Side-chain substitutions in a nanobody modelled against a bacterial helix-turn-helix protein

A helical tyrosine, touched by both CDR2 and CDR3 of the starting nanobody, marks this site on a bacterial helix-turn-helix conjugative transposon-like domain-containing protein. All structures and binding effects here are computed, not measured, and may be mistaken.

Target: MNETTANTPHIQGGKGLLPYPVIVSAVSGDVDAMNTVLKYYEGYINTLSTRTMYDETGCPHPWLDMELRRRLETKLIITVMTFNVA

Starting nanobody: QVQLVESGGGLVQPGGSLRLSCAASGFPIGLLDVNWYRQVPGQGLEWVTSIKLFDLTSYADSVKGRFTVSRDNPKSTVSLQMNSLKPEDTGVYYCMAGPPFGPDPQHWGQGTQVTVSS

Backbone model:
């Protein structure tokens, strides 16, 4: 591999911005690139999709709303697909 | 590398309106959290409003109901509509953008002056 692998973070949920080539590939319809984008934002989406449910004693319990999660993933995909690369 | 440029500042009478724009290049603005800050004379930087991933918005109490933030992903811009302006809104307005789950890296524009004076 070339210089990109030397200085670009290659971790899920890592710091910094997604590499621009990944975004370009995702805009062009590359499924693996789009899955990389989804994975990168996965933690953020899960946090927004987690609801608080309270039991009979008033104790809070987290619950992941899978329908909301799916809707947010769809919105993320649309946001990427509307980006003008040129 | 993300670059941000603010525009739309100016001089306006109390009760007037201005629309600020923050134009982004080098990364999709729709994948960033965008914040507006202002430098008010005699007071440090003050947070004004945010538009986060998925267009989740929030406002400082001092501007709620008067300011509206919006984003246009195809144009790569965030706009701040400022209505019912008051002299205390005077300051240099900056946009700042970065990833939604970390403080690094943050990118700042150069600022645009807003002056509200009778």
């Amino acid at each position: 591999m070339n210089e990109t692998t030397a200085n670009t973070p290659h971790i899920q949920g890592g710091k910094g911005l997604l590499p621009y080539p990944v975004i370009v590939s995702a805009v062009s319809g590359d499924v693996d690139a789009m899955n990389t984008v989804l994975k990168y934002y996965e933690g953020y989406i899960n946090t927004l999709s987690t609801r608080t449910m309270y039991d009979e004693t008033g104790c809070p319990h987290p619950w992941l709303d899978m329908e909301l999660r799916r809707r947010l993933e769809t919105k993320l995909i649309i946001t990427v697909m509307t980006f003008n690369v040129a | 590398q993300v670059q941000l440029v603010e525009s739309g500042g100016g001089l306006v009478q109390p009760g007037g309106s201005l629309r600020l724009s923050c134009a982004a290049s080098g990364f999709p603005i729709g994948l960033l959290d965008v914040n507006w800050y202002r430098q008010v004379p005699g007071q440090g930087l003050e947070w004004v409003t945010s538009i986060k991933l998925f267009d989740l918005t929030s406002y400082a109490d001092s501007v709620k109901g008067r300011f509206t933030v919006s984003r246009d992903n195809p144009k790569s811009t965030v706009s701040l509509q400022m209505n019912s302006l008051k002299p205390e809104d005077t300051g240099v307005y900056y946009c700042m953008a970065g990833p939604p789950f970390g403080p690094d890296p943050q990118h700042w524009g150069q600022g645009t002056q807003v002056t509200v004076s009778s």

Numbering is sequential along each chain. Every trial alters the incumbent, the best binder design so far, and substitutions carry forward only where stated.

In trial 1, predicted binding after Lys52→Asp is stronger. This CDR2 lysine only grazes target Tyr44, whereas aspartate packs against it and forms a hydrogen bond. Binder Asp55 also gains a salt bridge to target Lys75. A short carboxylate seems well placed to accept a bond from the tyrosine, and the variant becomes the incumbent.

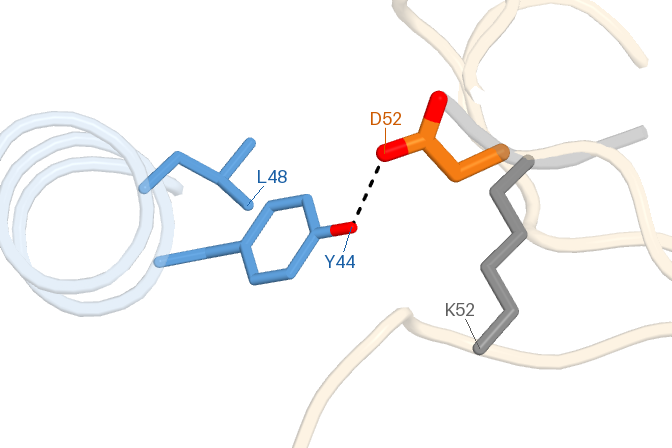
Lys52→Asp beside target Tyr44 and Leu48, with the old side chain gray, the new one orange and target residues blue. Here and below, any dashes link polar atoms that lie close in one sampled model; a bond that most other predictions lack is treated as absent in the text.

In trial 2, modelled binding with Phe27→Leu worsens. The CDR1 ring rests on target Leu17, Leu18 and Ile23, but leucine merely brushes Leu17 and Tyr20. Binder Leu31 also trades packing on target Tyr41 and Phe83 for Val80. The smaller side chain probably cannot span this hydrophobic patch.

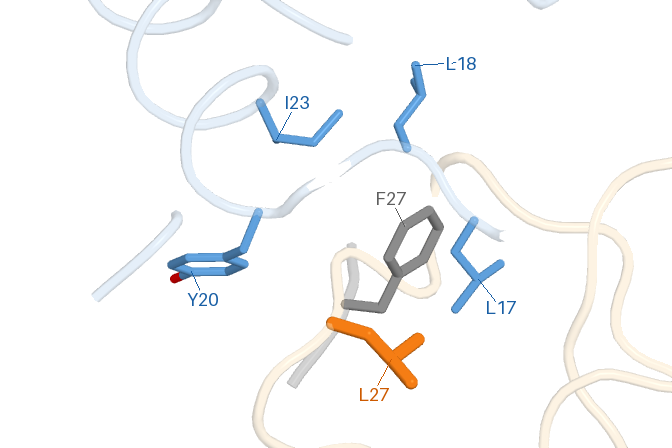
Phe27→Leu with target Leu17, Leu18, Tyr20 and Ile23.

Trial 3 builds Gly30→Gln/Phe54→Leu from the incumbent, and the variant is predicted to be much the weaker binder. No reliable pose emerges. Gly30 in CDR1 has little contact to lose, whereas Phe54 in CDR2 nestles among target Tyr44, Ile45, Leu48, Leu72, Lys75 and Leu76. Leucine may underfill that pocket, although glutamine could also contribute.

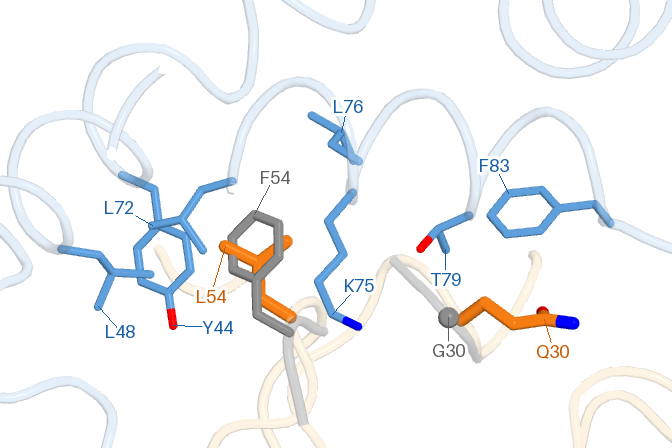
Gly30→Gln/Phe54→Leu with target Tyr44, Leu48, Leu72, Lys75, Leu76, Thr79 and Phe83.

In trial 4, computed binding after Ile29→Val/Asp52→Lys is weaker. Neither residue at CDR1 position 29 makes lasting target contact. Restoring lysine removes the hydrogen bond to target Tyr44, and binder Phe54 loses its backbone bond to target Lys75. In view of trial 1, the reversion is the likelier cause.

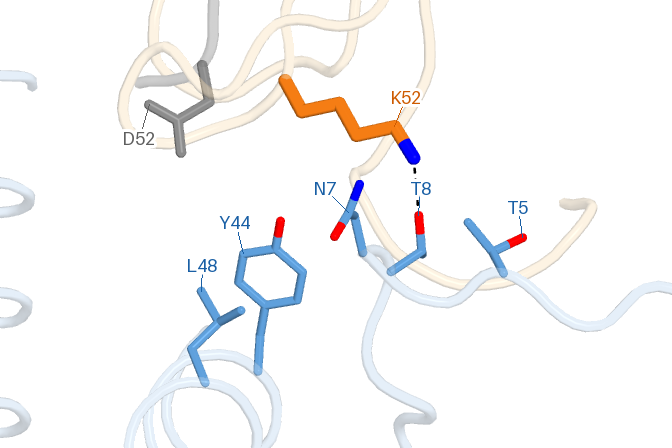
Asp52→Lys with target Thr5, Asn7, Thr8, Tyr44 and Leu48.

In trial 5, predicted binding with Leu53→Arg worsens sharply. The CDR2 leucine lies against target Tyr41 and Tyr44, while the arginine variant cannot be placed with confidence. A long, charged side chain is presumably hard to accommodate where a compact hydrocarbon meets the two rings.

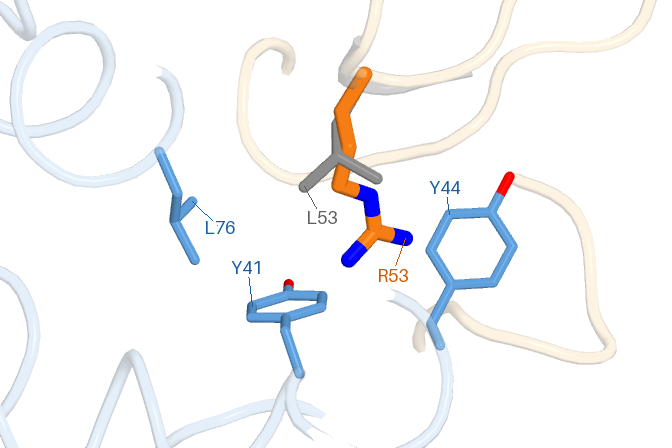
Leu53→Arg, laid onto the earlier design's pose, with target Tyr41, Tyr44 and Leu76.

Trial 6 introduces Gly102→Val, and the variant is modelled as neither appreciably stronger nor weaker. The CDR3 glycine has no persistent partner, and valine reaches target Gln12. This peripheral contact apparently adds little, so the incumbent stands.

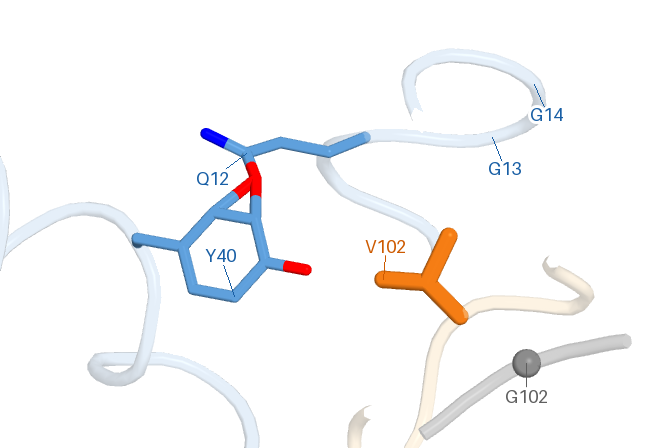
Gly102→Val with target Gln12, Gly13, Gly14 and Tyr40.

In trial 7, expected binding after Leu31→Val/Asp52→Glu is far weaker, and the pose is uncertain. Leu31 in CDR1 ordinarily packs on target Ile23, Tyr41 and Phe83, with a backbone hydrogen bond to Tyr41. Valine shortens its reach, while glutamate may overshoot the bonding position at target Tyr44. This trial cannot separate the two effects.

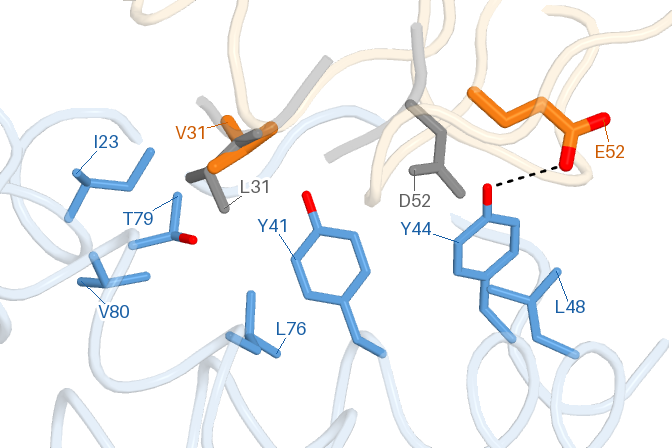
Leu31→Val/Asp52→Glu with target Ile23, Tyr41, Tyr44, Leu48 and Val80.

In trial 8, computed binding with Leu31→Phe/Asp55→Gly worsens. Phenylalanine retains the leucine's contacts and adds target Thr79 and Val80, but glycine in CDR2 forfeits the salt bridge to target Lys75. Binder Leu56 and Asn73 also leave target Leu48 and Phe83, respectively. Either crowding by the ring or the lost aspartate could be responsible.

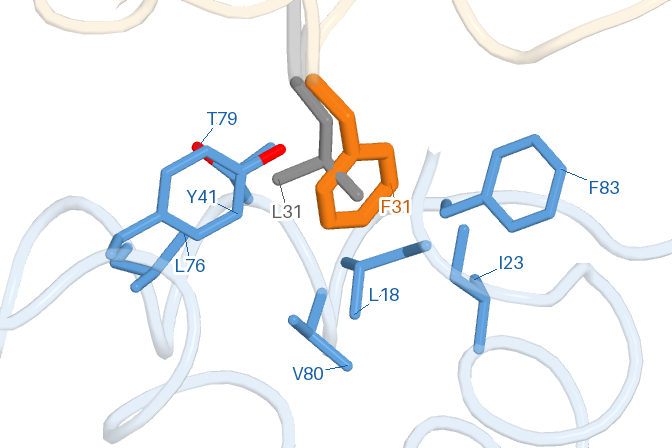
Leu31→Phe with target Ile23, Tyr41, Thr79, Val80 and Phe83.

Trial 9 makes Leu31→Val alone, giving a variant predicted to be much the weaker binder. Valine keeps the backbone bond and packing at target Tyr41 but no longer reaches Ile23 or Phe83. New CDR3 contacts with target Gly16 do not compensate. Side-chain length therefore appears important here, and valine could suffice to explain trial 7.

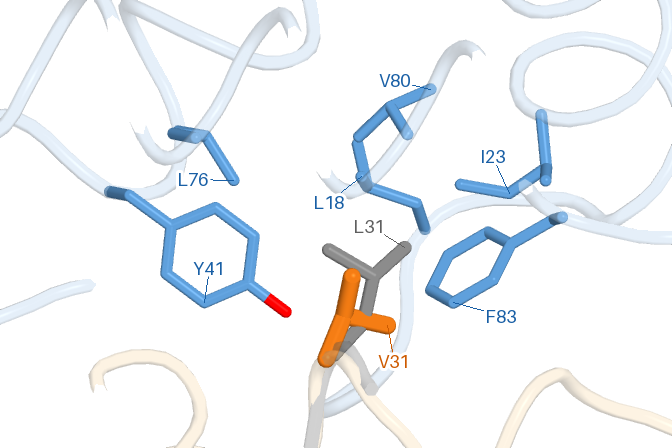
Leu31→Val with target Leu18, Ile23, Tyr41, Val80 and Phe83.

In trial 10, modelled binding after Asp33→Asn/Leu53→Ile is stronger. CDR1 position 33 still only skims target Tyr44, and isoleucine meets the same two tyrosines as leucine. Binder Asp104 gains a hydrogen bond to the backbone of target Lys15, while the salt bridge from binder Asp55 disappears. These contacts do not clearly explain the gain or assign it to either substitution. Both enter the incumbent.

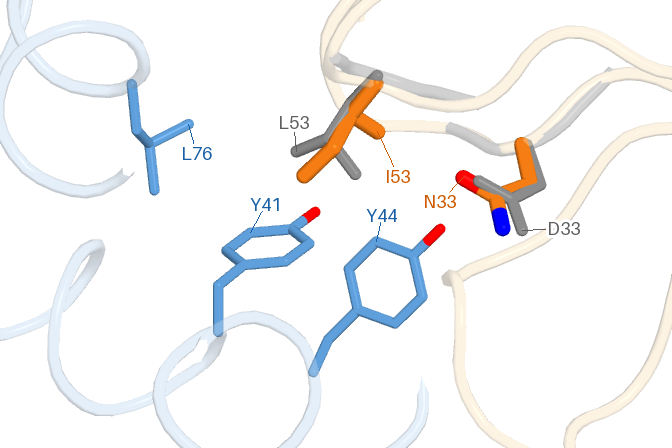
Asp33→Asn/Leu53→Ile with target Tyr41, Tyr44 and Leu76.

In trial 11, predicted binding with Gly30→Phe/Leu31→Asn worsens greatly, leaving no dependable pose. A bulky ring replaces a glycine that just grazes target Thr79 and Phe83, and a polar amide replaces the leucine against target Ile23, Tyr41 and Phe83. Lost hydrophobic packing is a plausible cause, as is crowding.

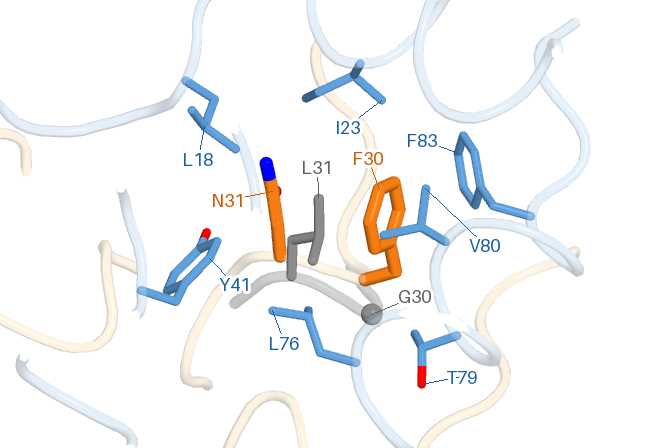
Gly30→Phe/Leu31→Asn with target Ile23, Tyr41, Thr79, Val80 and Phe83.

Trial 12 combines Gly102→Val/Pro105→Glu, and the variant is computed to be the stronger binder. Two CDR3 positions previously without stable contacts now engage a target loop, valine at Lys15 and glutamate at Gly16 and Leu17. Binder Phe101 moves from target Tyr40 and Tyr41 to Gly43 and Tyr44, and binder Pro99 takes up Tyr40. Valine alone was neutral in an earlier background, suggesting that glutamate or the pairing matters. Both are carried forward.

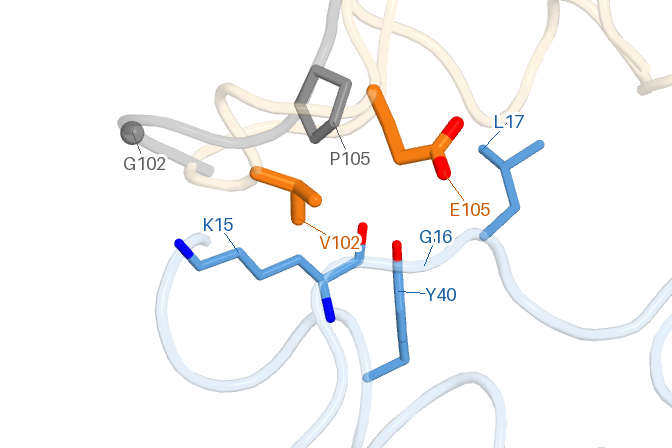
Gly102→Val/Pro105→Glu, with the old binder laid onto the new pose, beside target Lys15, Gly16, Leu17 and Tyr40.

In trial 13, expected binding after Glu105→Asp is weaker. Aspartate touches target Lys15 and bonds to the Gly16 backbone, but gives up the packing on Gly16 and Leu17. Binder Val102 also loses target Lys15. Since the charge is unchanged, glutamate's extra length probably matters more than the new hydrogen bond.

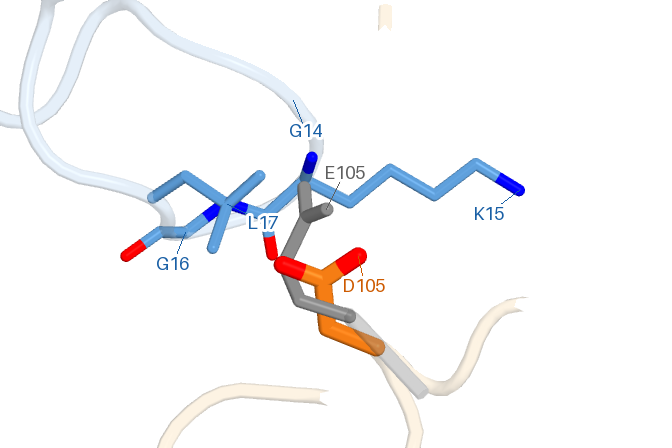
Glu105→Asp with target Gly14, Lys15, Gly16 and Leu17.

In trial 14, modelled binding with Gly30→Ile/Leu31→Val worsens. Isoleucine adds packing on target Thr79 and Phe83, but valine retains only the backbone bond to Tyr41. The decline is milder than in trial 9, so isoleucine may partly compensate, although the incumbent has also changed since then.

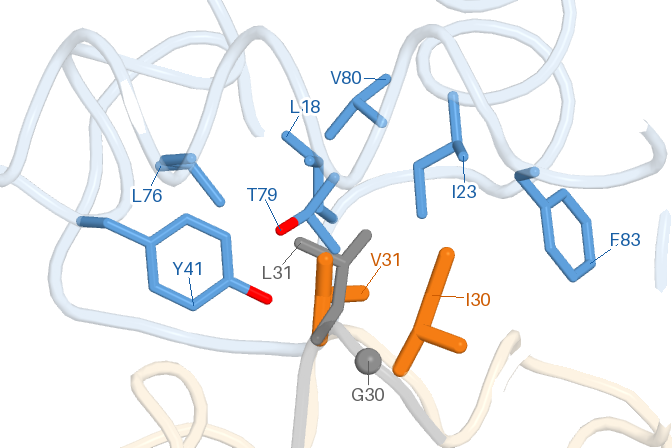
Gly30→Ile/Leu31→Val with target Ile23, Tyr41, Thr79, Val80 and Phe83.

Trial 15 applies Asp52→Lys/Glu105→Pro, and the variant is predicted to be by far the weaker binder. These reversions remove the hydrogen bond to target Tyr44 and the packing on Gly16 and Leu17. The pose shifts, with binder Leu31 leaving target Ile23 and Phe83 for Leu76, Thr79 and Val80. The two acidic residues may together help hold the binder's orientation.

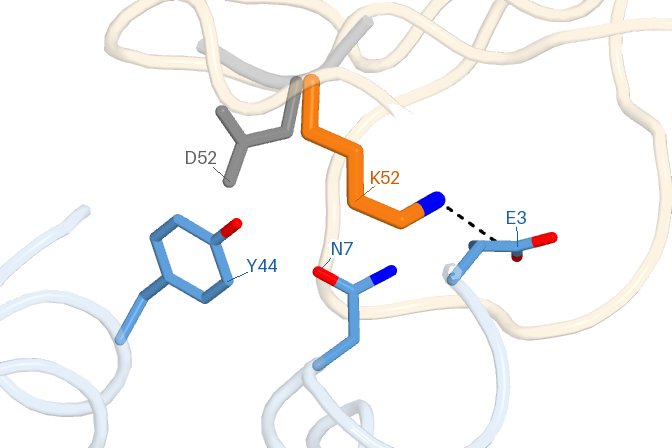
Asp52→Lys, with the old binder laid onto the new pose, beside target Glu3, Asn7 and Tyr44.

In trial 16, computed binding after Asp52→Pro is far weaker. Proline cannot reproduce the side-chain hydrogen bond and makes only glancing contact with target Tyr44. Binder Leu31 and Asn73 both lose target Phe83. The missing bond probably contributes, and proline's rigid backbone may additionally strain CDR2.

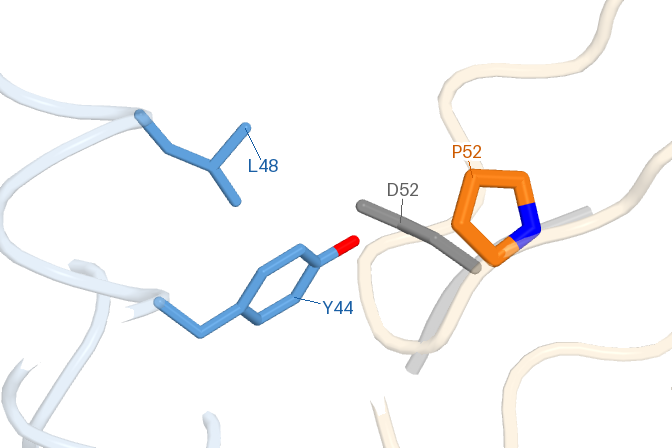
Asp52→Pro with target Tyr44 and Leu48.

In trial 17, predicted binding with Gly30→Asn/Phe54→Tyr worsens markedly. Asparagine only brushes target Thr79. Tyrosine stays in the pocket and bonds to the backbone of target Leu72, but loses the Leu76 contact and the backbone bond to Lys75. Binder Leu31 also loses packing on target Tyr41 and Phe83. The hydroxyl may misalign the ring, although replacing the flexible glycine could also disturb the fit.

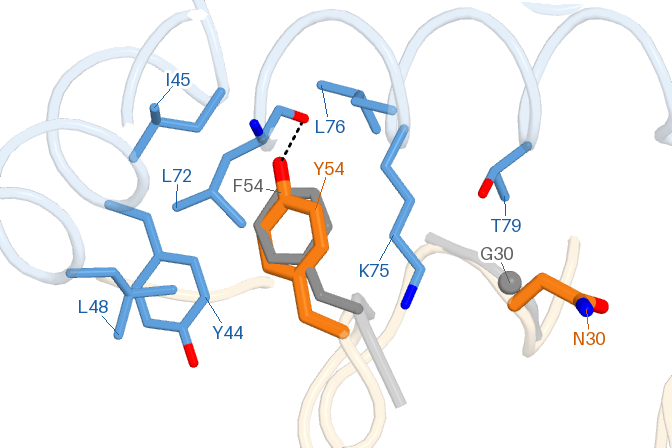
Gly30→Asn/Phe54→Tyr with target Tyr44, Ile45, Leu48, Leu72, Lys75, Leu76 and Thr79.

The best design overall comes from trial 12 and carries Asp33→Asn/Lys52→Asp/Leu53→Ile/Gly102→Val/Pro105→Glu. Its interface is modelled with confidence, and its predicted binding is far stronger than that of the starting nanobody.

Final nanobody: QVQLVESGGGLVQPGGSLRLSCAASGFPIGLLNVNWYRQVPGQGLEWVTSIDIFDLTSYADSVKGRFTVSRDNPKSTVSLQMNSLKPEDTGVYYCMAGPPFVPDEQHWGQGTQVTVSS

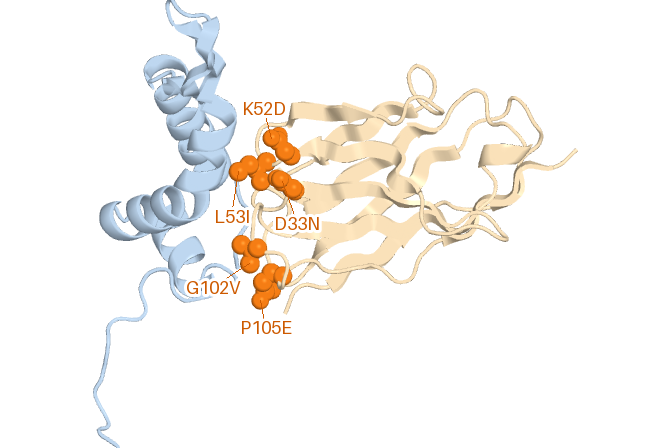
The final complex, with the target pale blue, the binder pale orange and side chains that differ from the start as orange spheres.

For this target, the predictions favor closely fitted hydrophobic side chains supported by well-placed acids. In CDR1, binder Phe27 covers target Leu17, Leu18 and Ile23, and binder Leu31 links target Ile23, Tyr41 and Phe83. In CDR2, position 52 suits aspartate, which bonds to target Tyr44, and position 53 suits isoleucine or leucine against the two tyrosines. Binder Phe54 fills the pocket around target Leu48, Leu72 and Leu76. In CDR3, Pro99, Pro100 and Phe101 line the target's tyrosine-rich helix, though none is varied here, while Glu105, accompanied by Val102, reaches the target loop from Lys15 to Leu17.

The predictions disfavor smaller side chains at binder positions 27 and 31, lysine or proline at 52, arginine at 53 and aspartate at 105. Gly30 and Phe54 are best retained provisionally, since every replacement loses ground but none is tested alone. An added hydrogen bond or peripheral contact is not expected to help if it costs the established packing.